# Designing a nanobody against TrbI

The target is the Type-F conjugative transfer system protein TrbI, from Enterobacterales.

Target sequence: MSEQNEKPYDGDAVRDGVTMASKTSRWLKGGLLGLAGLLAMTGVAYVTAKAVTPEVVVFDMKGTVDLFMQQSSQLQLDEGRAKALTARFNAALTTSLGEWQASHNAIILVKPAVMSPQRDITDEIRADIARRTQGGM

Starting nanobody, numbered sequentially along the chain: EVQLVESGGGLVQAGGSLRLFCAASGFTFSLYMMAWLRQAPGKRREWVALILTDGETFYAKSVKDRFTISRDNAKNTVSLQMNSLKPEDTAIYFCAKVDLLKEDGQDSWGQGTQVTVSS

A model of the two together, with the target as the first chain:
């Protein structure tokens, strides 16, 4: 009873088991942290790429200019008045397209340069141009 | 349905004045530029005055400084004050709603009001 030394065995199996479990746990934690970091960076890259990818849309520039010229000629304005109205139209066209691109992160293509179906913004832009040309904001 | 009703036409002596009115309905009046046109006997319809939604006005050279176009968006009316009238101003005067940049849109005109200026 006096001299049972149960403490001083090296406990290799237990200590090795604990050491092996600790090494395995440390290696597993390192692998999980590396995988989590990779997934987080992939997620950031995906969101960033989607956020910077411009939308491609189509606008009928020629049809819009032709329609304006046809309609303005019906007013039979003198040269000075026609020039003033055309200047308002040109400013409205430039501003409407520029603001649409900025607000939608978009690239606007001009018909008929587009062969595939794309979102057509012509009617929306024509309404905005008409409003700006007439003095709206 | 767009409706434009002109009024205020009549017979007036040269040098006199007349005020035309146009009552508009069937559309959001404040969103459209409005015009006055005229057609004299045997002549093409010609532009007289234009008023934009911001109130900027444009006039044919022949009526500049004699005619004044105005609009009242609260009453949906366009008016044309015609001063220093000449026999050449004799025509049917039409109020028009201008549909800029609409492919299926047509400018709408009223039935017109006769203005006759005697010498």
């Amino acid at each position: 009873m006096s001299e049972q030394n149960e403490k001083p065995y090296d406990g290799d199996a237990v200590r090795d088991g604990v050491t092996m479990a600790s090494k395995t746990s440390r290696w597993l934690k390192g692998g999980l942290l590396g995988l989590a970091g990779l997934l987080a960076m992939t997620g950031v890259a995906y969101v960033t790429a989607k956020a910077v990818t411009p939308e491609v849309v189509v606008f009928d520039m020629k049809g819009t200019v032709d329609l304006f010229m046809q309609q303005s000629s019906q007013l039979q304005l003198d040269e000075g008045r026609a020039k003033a109205l055309t200047a308002r139209f040109n400013a409205a066209l430039t501003t409407s397209l520029g603001e649409w691109q900025a607000s939608h992160n978009a690239i606007i293509l001009v018909k008929p340069a587009v062969m595939s179906p794309q979102r057509d913004i012509t009617d929306e832009i024509r309404a905005d141009i008409a409003r700006r040309t007439q003095g709206g904001m | 349905e767009v409706q434009l009703v002109e009024s205020g036409g009549g017979l007036v002596q040269a040098g006199g004045s007349l005020r035309l009115f146009c009552a508009a309905s069937g559309f959001t009046f404040s969103l459209y530029m409005m015009a006055w046109l005229r057609q004299a006997p045997g002549k093409r319809r010609e532009w007289v005055a234009l008023i934009l939604t911001d109130g900027e006005t444009f006039y044919a050279k022949s009526v500049k400084d004699r005619f004044t176009i105005s609009r009242d968006n609260a009453k949906n009316t366009v008016s044309l004050q015609m001063n220093s009238l000449k026999p050449e101003d004799t025509a049917i005067y039409f109020c028009a709603k201008v549909d800029l940049l609409k492919e299926d849109g047509q400018d709408s005109w009223g039935q017109g009001t006769q203005v006759t200026v005697s010498s």

All structures here are predicted, and every judgment about binding is computed from them rather than measured.

## Step 1: Position 100

We begin with L to Q at position 100, in CDR3, where the binder's leucine rests against target F68, Q71, A130 and T133. Under this swap, predicted binding is worse, so the starting design remains the parent sequence.

The variant cannot be placed reliably on the target. A polar amide probably suits this largely nonpolar patch less well than leucine does.

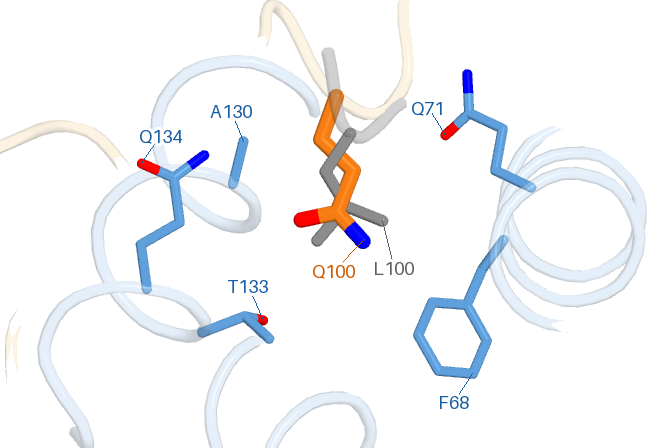
L to Q at position 100, with the old side chain in gray, the new one in orange and target F68, Q71, A130, T133 and Q134 in blue. In every panel, a dashed line is a polar contact in that particular model; some don't hold up in repeat predictions, and the text doesn't count them.

## Step 2: Position 53

Next is T to V at position 53, in CDR2. The threonine lies against target Q134 and hydrogen-bonds to its backbone through both main chain and side chain. When the swap is introduced, the complex is predicted to be tighter, and this becomes the parent sequence.

Valine keeps the main-chain bond and touches target G135 as well as Q134. The hydroxyl thus seems dispensable when the small, branched shape is preserved. Contacts also shift elsewhere: binder F58 gains target L85, for example, while binder L100 loses target F68.

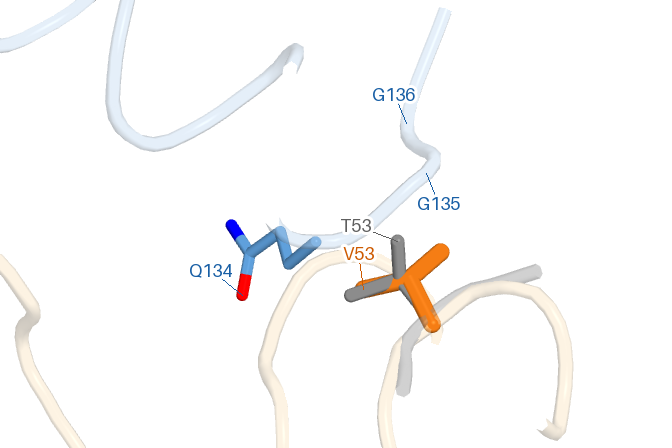
T to V at position 53, beside target Q134, G135 and G136.

## Step 3: Positions 33, 56 and 58

This step combines M to A at position 33, E to D at position 56 and F to Y at position 58. In CDR1, M33 touches target Q134 and bonds to it through the backbone. In CDR2, E56 forms salt bridges with target R81 and R88, while F58 lies against target L77, R81 and L85. Predicted affinity is improved, and all three swaps carry forward.

The new residues keep the same partners, so the contacts do not explain the gain, and no single swap can be credited.

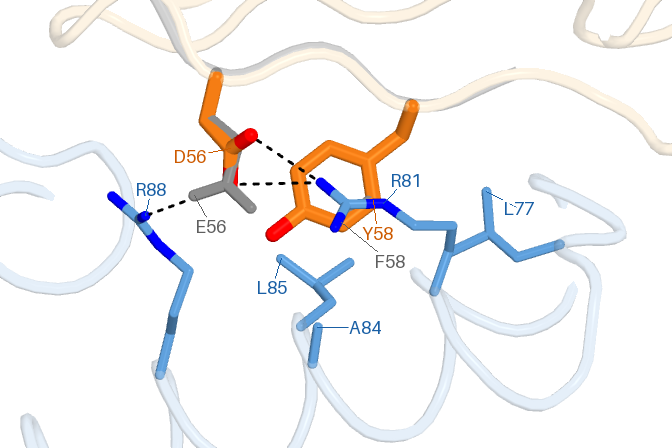
F to Y at position 58 and E to D at position 56, with target L77, R81, L85 and R88.

## Step 4: Positions 54, 58 and 59

CDR2 receives D to E at position 54, Y to K at position 58 and Y to R at position 59. Binder D54 pairs with target R88, shares a backbone bond with Q134 and touches G135. Binder Y58 covers target L77, R81 and L85, and binder Y59 only grazes that L77. If these swaps are made, binding is expected to be far poorer, and the parent sequence stays.

No dependable complex emerges. Added positive charge near the target's arginines is one plausible cause, and loss of the ring at position 58 is another.

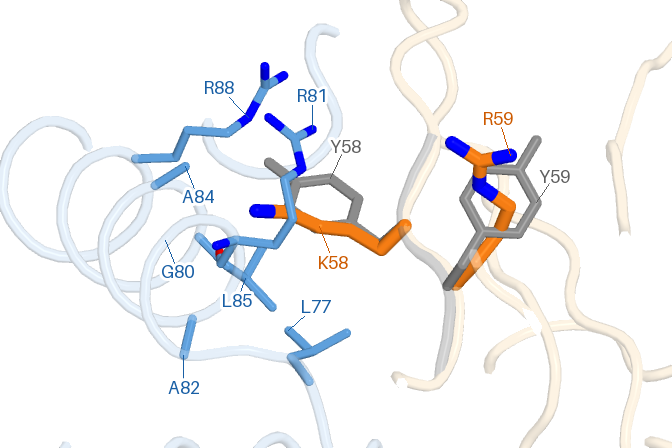
Y to K at position 58 and Y to R at position 59, laid onto the parent's pose near target L77, R81, L85 and R88.

## Step 5: Positions 53 and 58

Here the swaps are V to K at position 53 and Y to D at position 58. The valine sits against target Q134 and G135, and the tyrosine against target L77, R81 and L85. Introduced into this binder, the pair is a large setback for predicted binding and is dropped.

The binding mode becomes uncertain. Aspartate is unlikely to cover leucines as a ring does, and lysine may fit poorly where a compact residue sat.

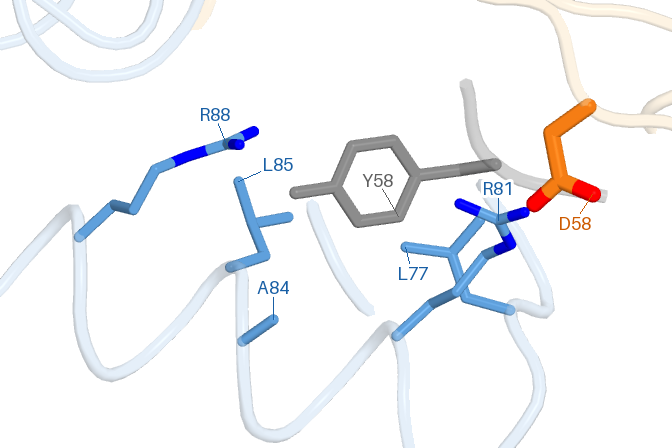
Y to D at position 58, with target L77, R81, L85 and R88.

## Step 6: Positions 59 and 100

Now take Y to H at position 59 with L to V at position 100. The tyrosine brushes target L77, and the leucine contacts target A130 and T133. Under these swaps, modelled binding is much worse, so neither is kept.

There is no trustworthy structure to inspect. Valine may be too short to replace leucine, which would agree with a preference for leucine in step 1, but the histidine could also be responsible.

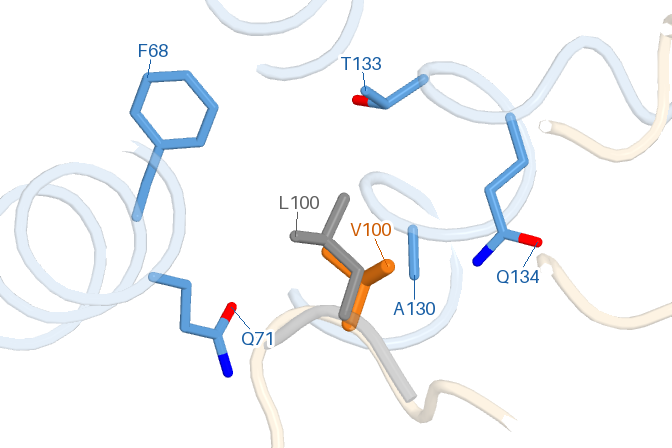
L to V at position 100, with target F68, Q71, A130 and T133.

## Step 7: Positions 54, 58 and 99

This variant has D to W at position 54, Y to Q at position 58 and D to I at position 99. Binder D54 pairs with target R88, binder Y58 covers the patch around target L85, and D99 in CDR3 just reaches target Q71. When all three are introduced, the predicted complex is far weaker, and the parent sequence stands.

The nanobody finds no convincing placement. Losing a salt bridge and an aromatic contact together could account for this, though their effects cannot be separated.

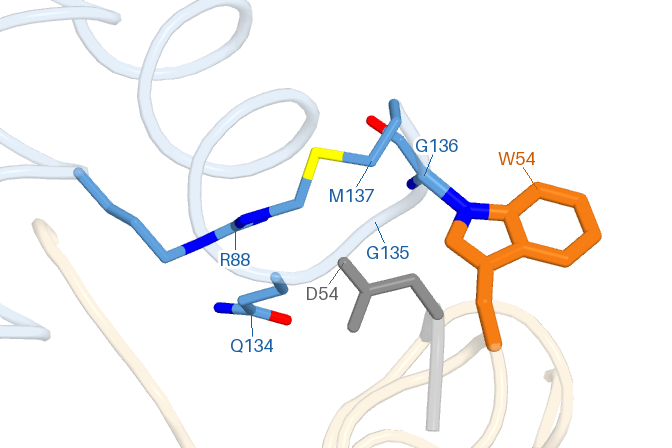
D to W at position 54, near target R88, Q134 and G135.

## Step 8: Positions 53, 58 and 103

The swaps are V to Q at position 53, Y to V at position 58 and E to A at position 103. The valine meets target Q134 and G135, and the tyrosine target L77, R81 and L85. In CDR3, E103 touches target L67 and forms a salt bridge with target R126. Computed affinity is severely compromised, and the set is discarded.

The new contacts cannot be assigned. The ring at position 58 may matter again, but it is not removed alone.

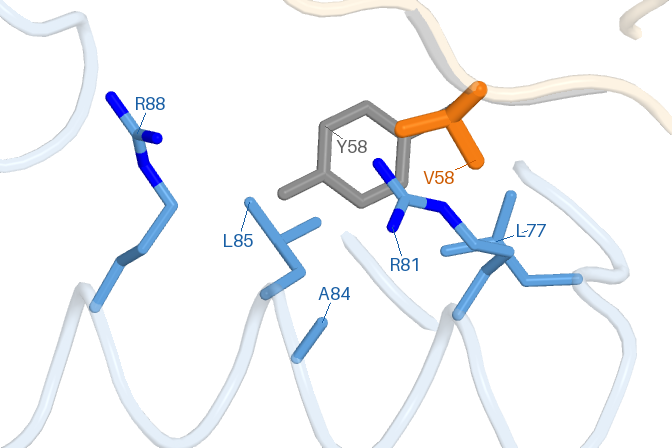
Y to V at position 58, laid onto the parent's pose beside target L77, R81 and L85.

## Step 9: Position 32

Consider Y to N at position 32, a CDR1 residue in marginal contact with target Q134. If this swap is made, binding is expected to be comparable, and the parent sequence keeps its tyrosine.

Asparagine skims the same residue, which suggests that this ring adds little to the interface.

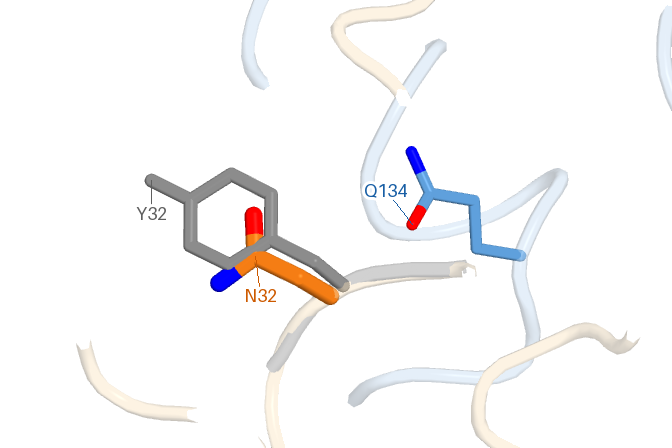
Y to N at position 32, near target Q134.

## Step 10: Position 52

The swap is L to A at position 52, where the CDR2 leucine presses against target R88 and Q134. Introduced into this binder, alanine is a major setback for predicted binding and is not kept.

This change alone leaves the complex without a reliable arrangement. A methyl group probably cannot fill the space between the two target side chains.

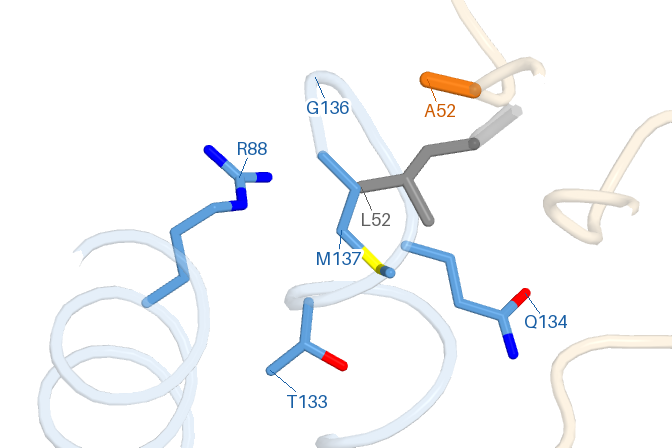
L to A at position 52, with target R88, T133 and Q134.

## Step 11: Positions 52 and 99

Next come L to F at position 52 and D to N at position 99. The leucine contacts target R88 and Q134, while the aspartate hardly meets target Q71. Under this pair, predicted binding is better, and both enter the parent sequence.

Phenylalanine keeps leucine's partners and adds target L85 and T133, whereas asparagine stays peripheral. Fuller packing at position 52 would fit both this result and step 10, although removing the charge at position 99 may also contribute.

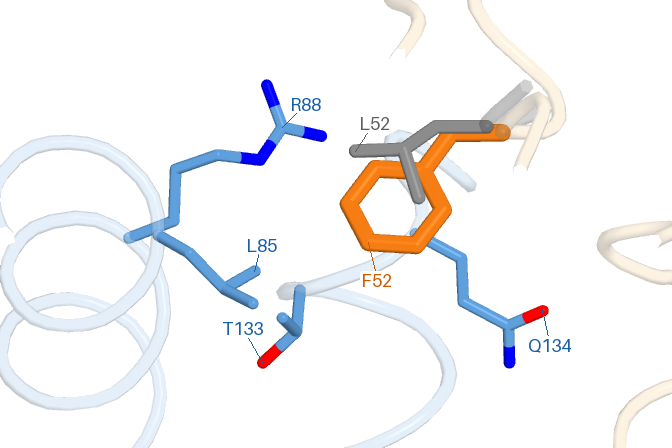
L to F at position 52, with target L85, R88, T133 and Q134.

## Step 12: Positions 54 and 56

This step joins D to W at position 54 with D to E at position 56. Both aspartates form salt bridges with target R88; the first also touches target G135, and the second pairs with target R81. When these swaps are introduced, the modelled complex is much weaker, and both aspartates stay.

No clear docking geometry results. Earlier designs tolerate glutamate at position 56, so suspicion falls on the bulky, uncharged tryptophan, though it is not tested alone.

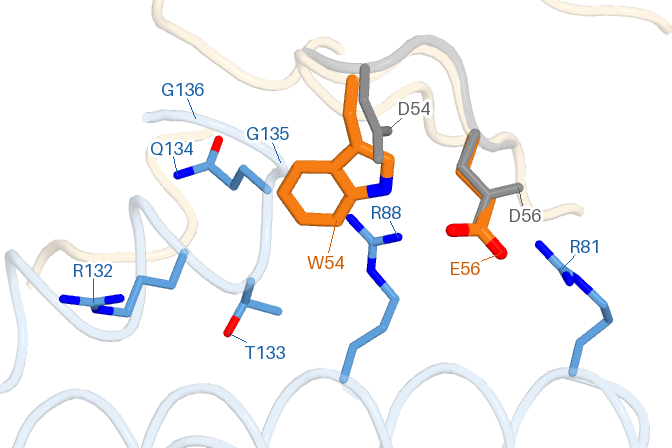
D to W at position 54 and D to E at position 56, laid onto the parent's pose near target R81, R88 and G135.

## Step 13: Positions 53, 100 and 101

Here we have V to I at position 53, L to Y at position 100 and L to T at position 101. Binder V53 meets target Q134, and binder L100 meets target A130 and T133. In CDR3, L101 nestles among target L67, F68, F89, R126, I129 and A130, with a backbone bond to target Q71. Predicted affinity is heavily compromised, leaving the parent sequence unchanged.

The variant's position is unresolved. Small, polar threonine plausibly underfills the hydrophobic pocket, and the other two swaps may add crowding.

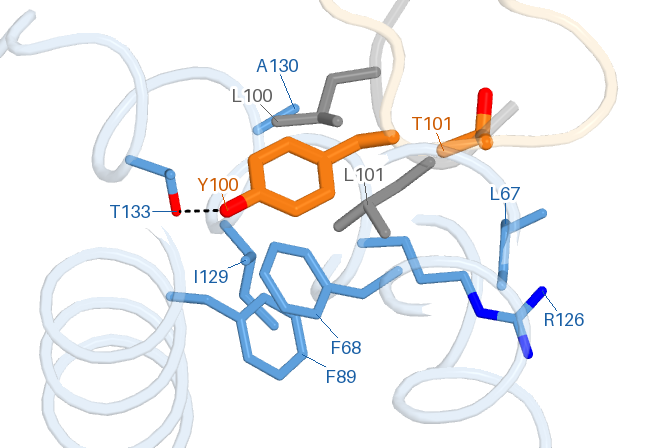
L to T at position 101 and L to Y at position 100, with target L67, F68, F89, I129, A130 and T133.

## Step 14: Position 103

The swap is E to P at position 103. In the current parent sequence, this glutamate only brushes target L67 and R126. If it is replaced, binding is predicted to be comparable, and proline is not adopted.

Proline rests against target L67. A negative charge here appears unnecessary.

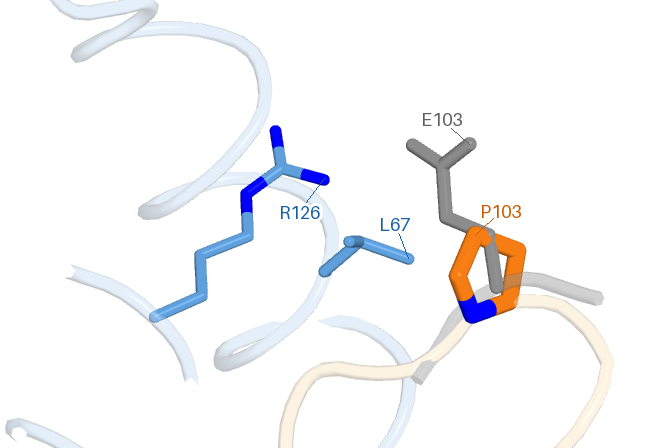
E to P at position 103, beside target L67 and R126.

## Step 15: Positions 33 and 52

Now A to Y at position 33 accompanies F to Q at position 52. The alanine touches target Q134 and makes a backbone bond to it, while the phenylalanine contacts target L85, R88, T133 and Q134. Introduced together, the swaps are a large setback for computed binding and are left behind.

The prediction settles on no credible complex. Glutamine may lack the nonpolar bulk that position 52 seems to need, and tyrosine may crowd target Q134.

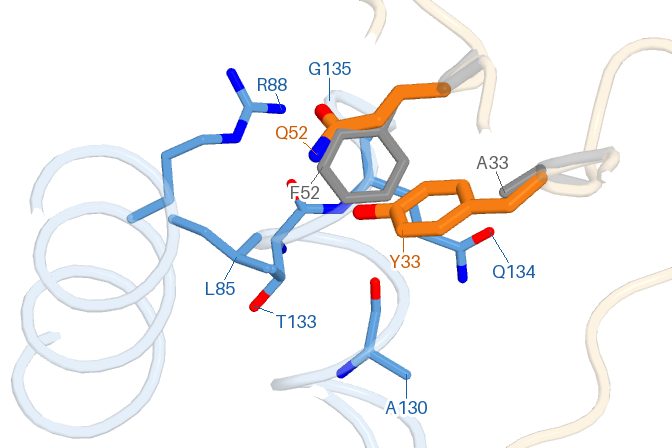
F to Q at position 52 and A to Y at position 33, laid onto the parent's pose near target L85, R88, T133 and Q134.

## Step 16: Position 106

Consider Q to V at position 106, a CDR3 residue with no consistent target contact. Under this swap, predicted binding is better, and valine joins the parent sequence.

Valine makes no steady contact either. However, binder V98 and L100 gain backbone hydrogen bonds to target Q134 as binder A33 loses its own, and the leucine shifts its packing from target A130 and T133 to Q134. The effect is probably indirect, perhaps through the shape of the loop.

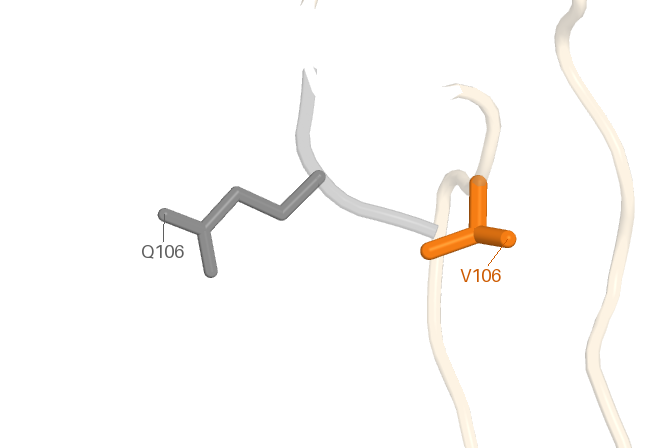
Q to V at position 106, with the old binder laid onto the new pose and no target residue close enough to draw.

## Step 17: Position 58

The swap is Y to W at position 58, whose ring lies against target L77, R81 and L85. When it is introduced, the complex is predicted to be far weaker, so tyrosine stays.

Tryptophan touches target L75 and L77 and hydrogen-bonds to the L75 backbone, but gives up R81 and L85. The binder's framework residue K61 also loses its backbone bond and packing with target Q76. The larger ring seems to unsettle this region, so being aromatic is apparently not enough.

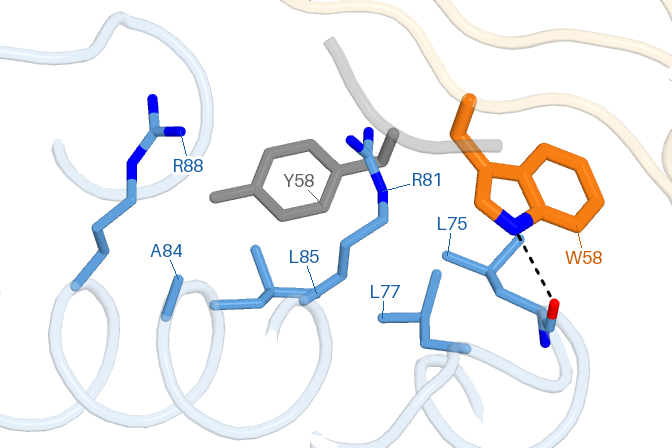
Y to W at position 58, with target L75, L77, R81 and L85.

## What the predictions favor

The best design is the one from step 16. It differs from the start by carrying A33, F52, V53, D56, Y58, N99 and V106. Its predicted binding is far better, although the modelled interface is only moderately confident.

Final sequence: EVQLVESGGGLVQAGGSLRLFCAASGFTFSLYAMAWLRQAPGKRREWVALIFVDGDTYYAKSVKDRFTISRDNAKNTVSLQMNSLKPEDTAIYFCAKVNLLKEDGVDSWGQGTQVTVSS

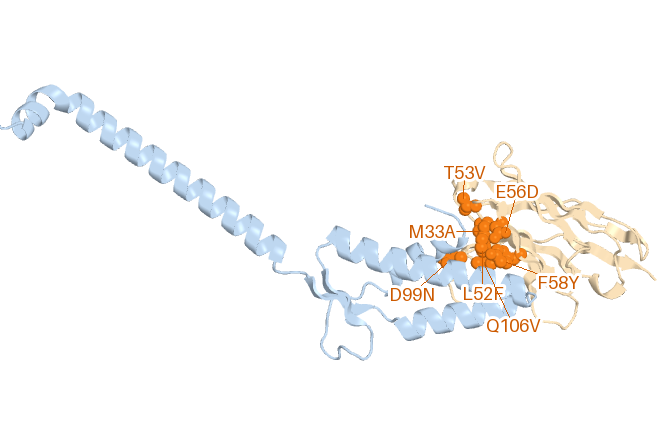
The whole final complex, with the target in pale blue, the binder in pale orange and the side chains that differ from the start as orange spheres.

In CDR2, the predictions favor a large nonpolar residue at position 52, a compact branched one at 53, and acids at 54 and 56 facing target R88, with 56 also reaching target R81. Position 58 suits a single aromatic ring against target L77, R81 and L85.

In CDR3, they favor keeping leucine at 100 and at 101, where it sits against target F89, R126, I129 and A130. Backbone bonds to target Q134 and Q71 help hold the loop, and valine at 106 may support it indirectly. The framework adds W47 against target Q74 and L75, K61 along target Q76 to D78, and K64 paired with target D78. Binder positions 32 and 103 tolerate the swaps tried singly.

The clearest things to avoid are alanine at 52, tryptophan at 58 and glutamine at 100. With less certainty, the combined swaps argue against adding positive charge near the target's arginines, removing the acid at 54 or the ring at 58, and placing a small polar residue at 101.